# Nanobody replacements against a putative nucleotide hydrolase

The nanobody studied here covers a helical face, a short strand and the adjoining loop on putative 2'-deoxynucleoside 5'-phosphate N-hydrolase 1, from candidate bacterial phyla. This surface mixes hydrophobic side chains with polar and charged ones. All structures and binding effects are a prediction model's estimates, presumably sensible but not measured.

Target sequence: MKIYFAGSITGGRADQGLYLQIIEVLNHYGEVLTEHIGDSLLGDGGEESDVFSIFNRDVGWLESSDMVVAEVTQVSMGVGYELGIAEKLGKKVICLYRPQEKRISAMVLGNKAFTVLPYETIQDLQIIFEKELS

Starting nanobody: QVQLVESGGGLVQAGGSLRLSCAASGYKGTFAYMGWYRQAPGKERELVAGIGGSDGTTYYADSVKGRFTISRDNAKNTVYLQMNSLKPEDTAVYYCAAVESKGSIRFYWGQGTQVTVSS

Numbering is sequential along each chain and follows no antibody scheme. At the start, binder Tyr33, Leu47, Phe107 and Trp109 lie along the target helix that includes Leu20 and Glu24. The binder's CDR3 loop also reaches target Val32 in the strand and Ile37 beyond it. Each design modifies the working design, the best so far, and is compared with it.

## Y33D + T57Q + F107H

Q: What happens when two aromatic residues become more polar and Thr57 in CDR2 becomes glutamine?

A: Computed binding goes down sharply. Binder Tyr33 and Phe107 both cover target Leu20 beforehand, with Phe107 also meeting Ile23, Glu24 and Asn27. The variant cannot be placed reliably. Lost hydrophobic cover is a plausible cause, but no replacement is isolated.

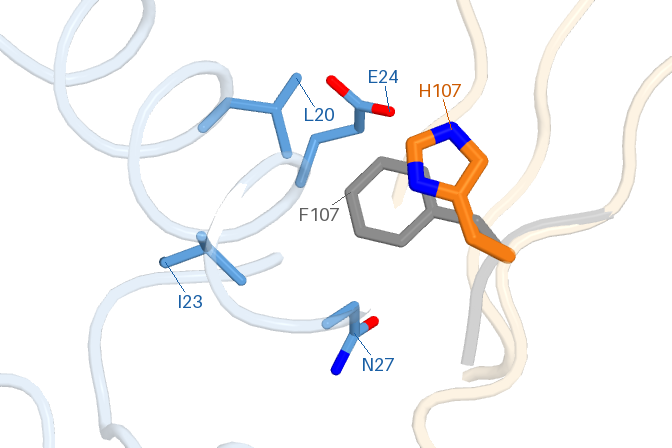
F107H is overlaid on the earlier pose, with the old side chain gray, the new one orange and target Leu20, Ile23, Glu24 and Asn27 blue. The close-ups each come from a single predicted structure, whose polar contacts are dashed; a bond that most other predictions lack is treated as absent in the text.

## T57L + I105L

Q: How does the binder fare with leucine at both positions?

A: It ranks far worse. Binder Ile105 originally rests against target Ile23, Val32, Thr34 and Ile37, and its backbone hydrogen-bonds to that of Val32. No dependable pose remains. Leucine may suit this strand-like pairing less than a beta-branched residue does, though T57L could also be responsible.

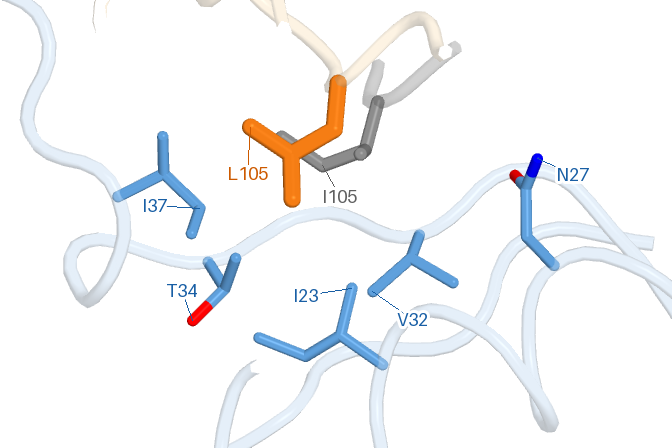
I105L is shown with target Ile23, Val32, Thr34 and Ile37.

## I105V

Q: What does trimming one carbon from this CDR3 side chain do?

A: It is expected to help. Binder Val105 gives up target Thr34 but keeps Ile23, Val32, Ile37 and the backbone hydrogen bond. Valine preserves beta branching, which favors an extended backbone, and may fit the space more easily. I105V enters the working design.

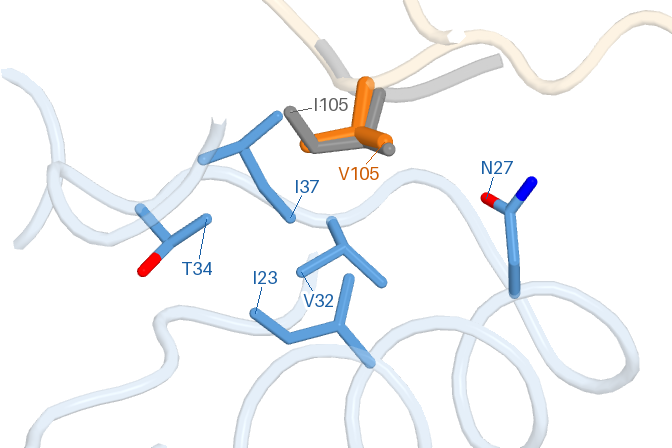
I105V appears among target Ile23, Val32, Thr34 and Ile37.

## Y59F + V99A + F107L

Q: What follows when three interface side chains become smaller nonpolar ones?

A: The design is predicted to bind far worse, and its placement is uncertain. Beforehand, binder Tyr59 meets target Gly17, binder Val99 meets target Ile37, and binder Phe107 covers the helix. Smaller groups may leave gaps, but their effects cannot be separated here.

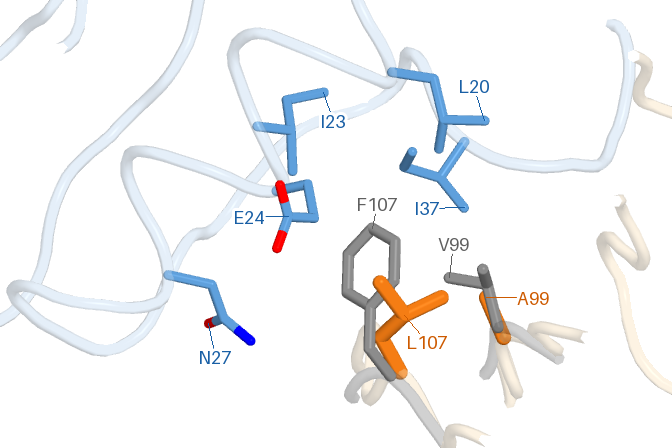
F107L and V99A are overlaid on the earlier pose near target Leu20, Ile23, Glu24 and Ile37.

## D55T

Q: How does threonine compare with aspartate at this CDR2 position?

A: It ranks worse. Binder Asp55 has no consistent partner, whereas Thr55 touches and hydrogen-bonds to target Asp39. The contacts do not explain the decline, so an added hydrogen bond is no guarantee of progress.

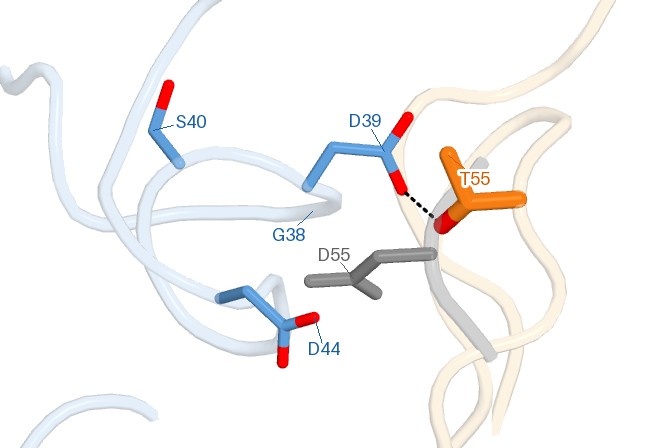
D55T is shown near target Gly38, Asp39, Ser40 and Asp44.

## G52W + Y59D + S101R

Q: What comes of tryptophan and aspartate in CDR2, together with arginine in CDR3?

A: This is expected to be a stronger binder. Binder Trp52 reaches target Gln16 and Ile37, where glycine had no stable contact. Binder Ser101 touched target Ile37, while Arg101 extends to Gly38 and Trp61, hydrogen-bonds to the backbone of Thr34, Glu35 and His36, and forms a salt bridge with Glu47, although the positive Arg57 is close.

The pose shifts, and binder Asp59 only grazes target Arg13 and Gly17. Binder Leu47 loses some helix contact, and binder Ser54 loses its bond to target Asp39. Arginine plausibly suits this acidic loop, but the credit belongs to the set, and all three replacements carry forward.

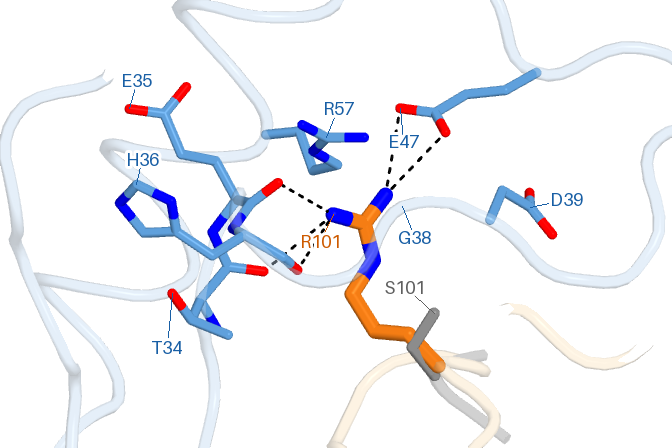
S101R is shown with target Thr34, Glu35, His36, Glu47 and Arg57.

## R101A + K102S + F107S

Q: What is the effect of three small side chains in CDR3?

A: Computed binding drops steeply, leaving no trustworthy pose. The binder loses the arginine that engages the target loop, the lysine against target Leu41 and the ring on the helix. Any of these losses could contribute.

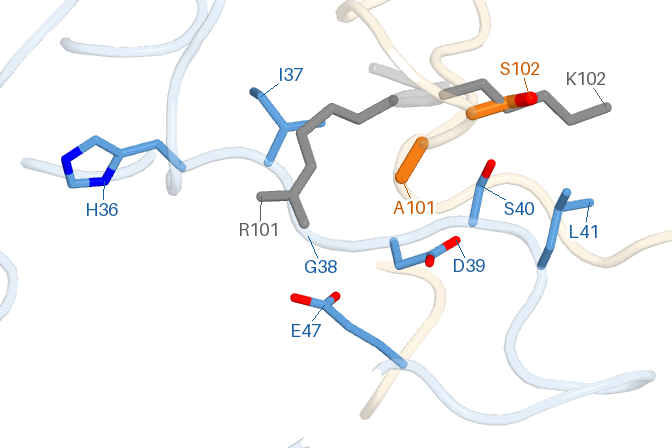
R101A and K102S are overlaid on the earlier pose beside target His36, Ile37, Leu41 and Glu47.

## F31I + R101S + S104N

Q: How does restoring Ser101 play out alongside replacements in CDR1 and CDR3?

A: The design ranks far worse. In a shifted pose, binder Ser101 bonds to the target Gly38 backbone and touches Leu42, but the Glu47 salt bridge is gone. Binder Asn104 trades target Glu31 for Trp61 and backbone bonds to Val32 and Thr34, while binder Ile31 loses a faint contact with target Ser40. The new contacts may not make up for the arginine, though that replacement is not isolated.

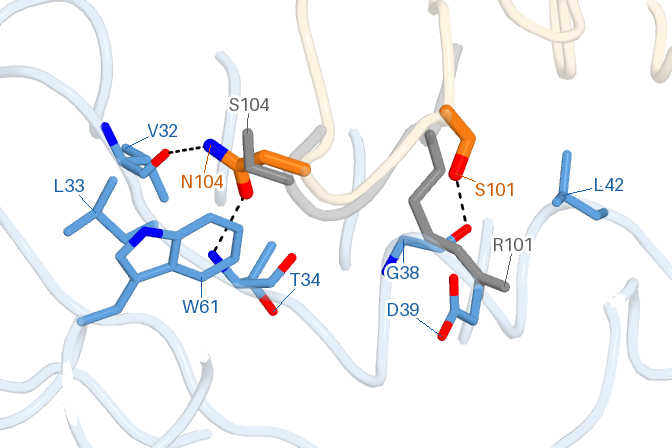
R101S and S104N appear near target Val32, Thr34, Gly38, Leu42 and Trp61, with the old binder overlaid on the new pose.

## K28T + R101T

Q: What if two positively charged residues become threonine?

A: The design is expected to be a much weaker binder. Binder Lys28 only brushed target Leu41, and Thr28 has no regular partner. Binder Thr101 touches target Leu41 in place of arginine's whole network, and the shifted pose takes binder Ala32 and Trp52 off target Ile37. Losing arginine seems the likelier cause.

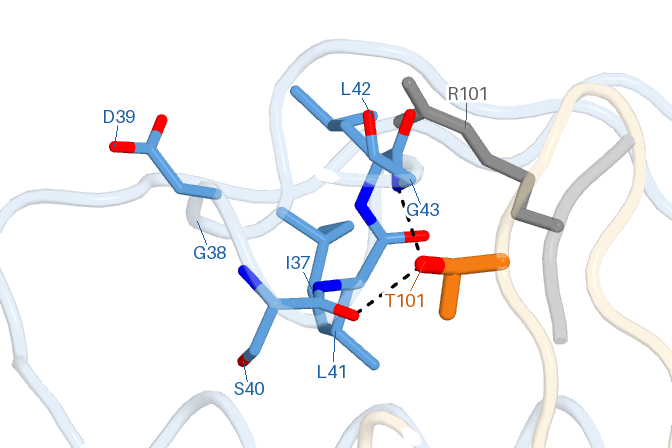
R101T is shown along the target loop from Ile37 to Gly43.

## A32S + S104V

Q: What results from adding a hydroxyl in CDR1 and replacing a CDR3 serine with valine?

A: The pair is expected to hurt badly. Binder residue 32 moves from target Ile37 to Asp39. Binder Val104 touches target Glu31 and Leu33 but lacks serine's hydrogen bond to Glu31. The pose shifts and binder Arg101 loses its bonds to target Thr34 and Glu35, suggesting that small replacements can disturb contacts elsewhere.

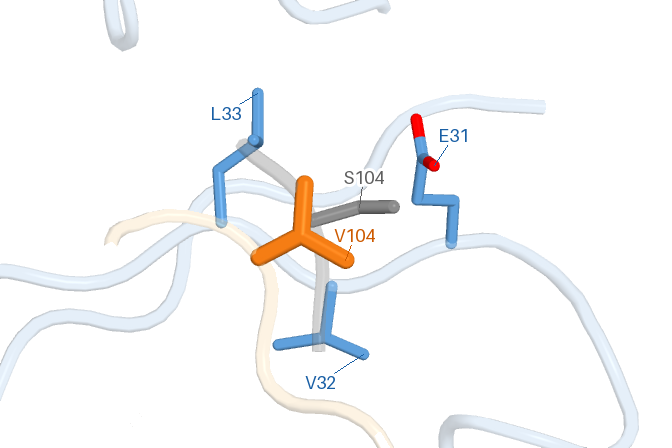
S104V is shown beside target Glu31, Val32 and Leu33.

## D55Q + D59E + F107N

Q: How do two longer CDR2 side chains fare with asparagine at position 107?

A: The design is predicted to bind much worse, with no reliable placement. Glutamine removes the charge that pairs binder Asp55 with target Arg13, and asparagine removes the ring covering the helix. Binder Asp59 had only light contacts. The first two losses are plausible causes, but remain entangled.

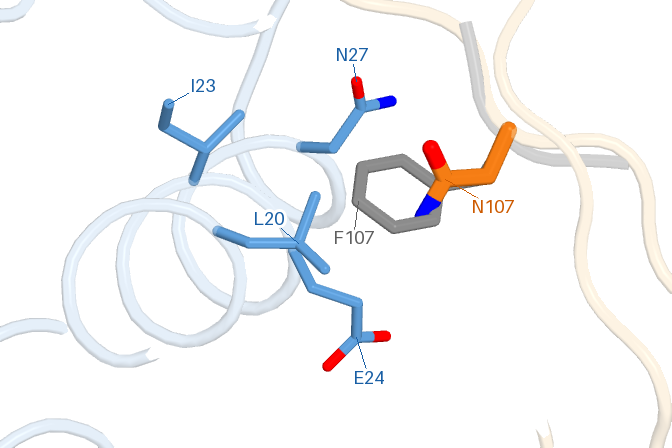
F107N is overlaid on the earlier pose by target Leu20, Ile23, Glu24 and Asn27.

## Y33V + T57S

Q: What happens when side chains shrink in both CDR1 and CDR2?

A: Computed binding goes up. Binder Tyr33 rested on target Leu20, while Val33 only skims Leu20 and Ile37. Binder Ser57 exchanges contact with target Arg13 for a hydrogen bond to Gln16. Binder Leu47 regains target Gly17 and Leu20, binder Trp52 trades target Ile37 for Gly17, and binder Val99 leaves target Leu20. The smaller pair may let neighbors settle against the helix, and both replacements join the working design.

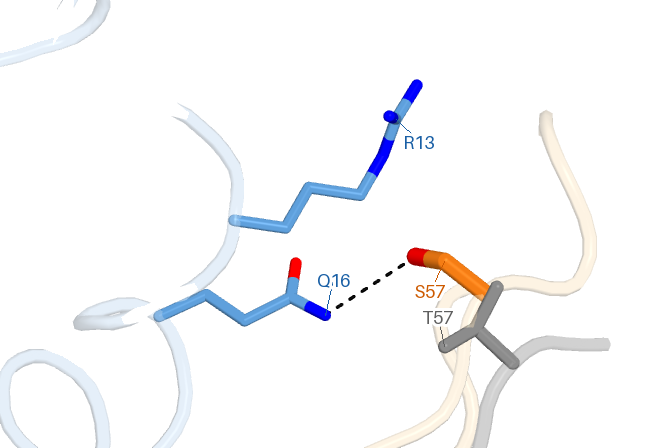
T57S is shown with target Arg13 and Gln16.

## F107Q

Q: What does glutamine alone do at position 107?

A: It ranks far worse and yields no credible pose. Binder Phe107 lies across target Leu20, Ile23 and Glu24, and a flexible polar amide probably covers this largely hydrophobic patch poorly.

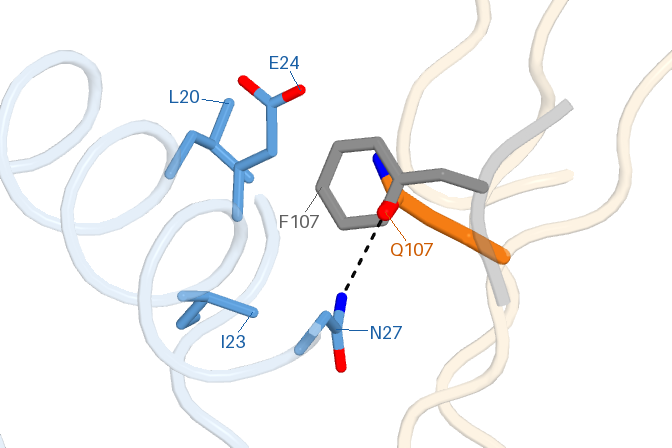
F107Q appears with target Leu20, Ile23, Glu24 and Asn27.

## F107L

Q: And what does leucine do there?

A: It too is expected to hurt greatly, with no well-defined pose. Leucine keeps the position hydrophobic, so the patch around target Leu20 and Ile23 appears to need the ring's size or flat shape as well.

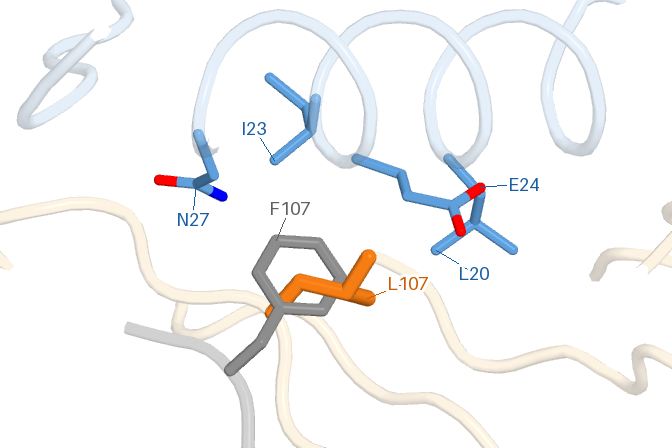
F107L appears with target Leu20, Ile23, Glu24 and Asn27.

## V105S

Q: How does serine compare with valine beside the target strand?

A: Computed binding goes far down. Binder Ser105 keeps the backbone pairing with target Val32 and contact with Ile37, and adds hydrogen bonds to Asn27 and Val32. However, packing against target Ile23 and Val32 disappears, as does binder Arg101's bond to target Thr34. The polar gains apparently cannot replace the hydrophobic fit.

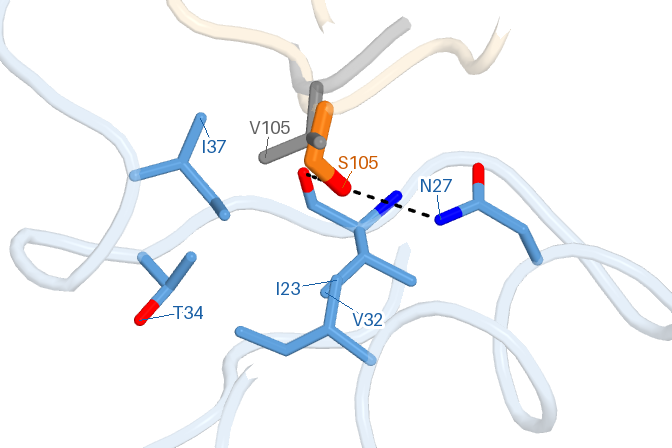
V105S is shown among target Ile23, Asn27, Val32 and Ile37.

## What this target wants from a binder

The best design overall carries Y33V + G52W + T57S + Y59D + S101R + I105V. It ranks far better than the start, and its interface is predicted with confidence.

Final sequence: QVQLVESGGGLVQAGGSLRLSCAASGYKGTFAVMGWYRQAPGKERELVAGIWGSDGSTDYADSVKGRFTISRDNAKNTVYLQMNSLKPEDTAVYYCAAVERKGSVRFYWGQGTQVTVSS

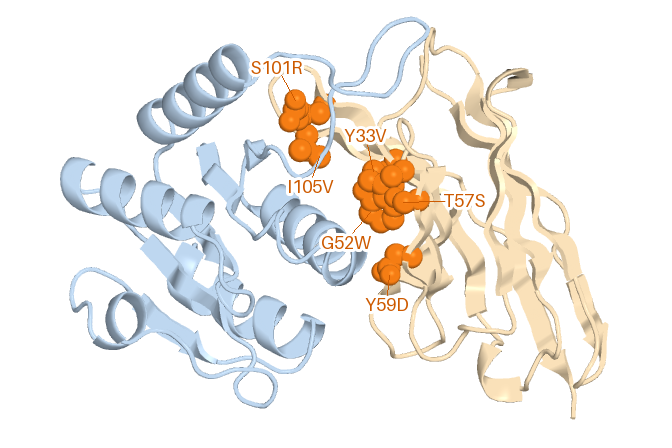
The final complex shows the target in pale blue and the binder in pale orange, with side chains that differ from the start as orange spheres.

The predictions favor a CDR3 that spans helix, strand and loop. The clearest evidence, from single replacements, supports a phenylalanine ring at binder position 107 over target Leu20 and Ile23, and a small beta-branched hydrophobe at binder position 105 beside target Val32. Combined replacements point to binder Arg101, whose long, positive side chain reaches the target loop backbone and, in the final design, Asp39 and Glu47.

Around this core, the favored combination has binder Leu47 and Trp52 against the helix, compact residues at 33 and 57, and aspartates at 55 and 59 facing target Arg13 and Gly17, respectively. The predictions disfavor removing the ring at binder position 107, putting serine at 105, and combinations that shorten Arg101. Extra hydrogen bonds are not expected to help when they cost hydrophobic packing or disrupt the hold on the loop.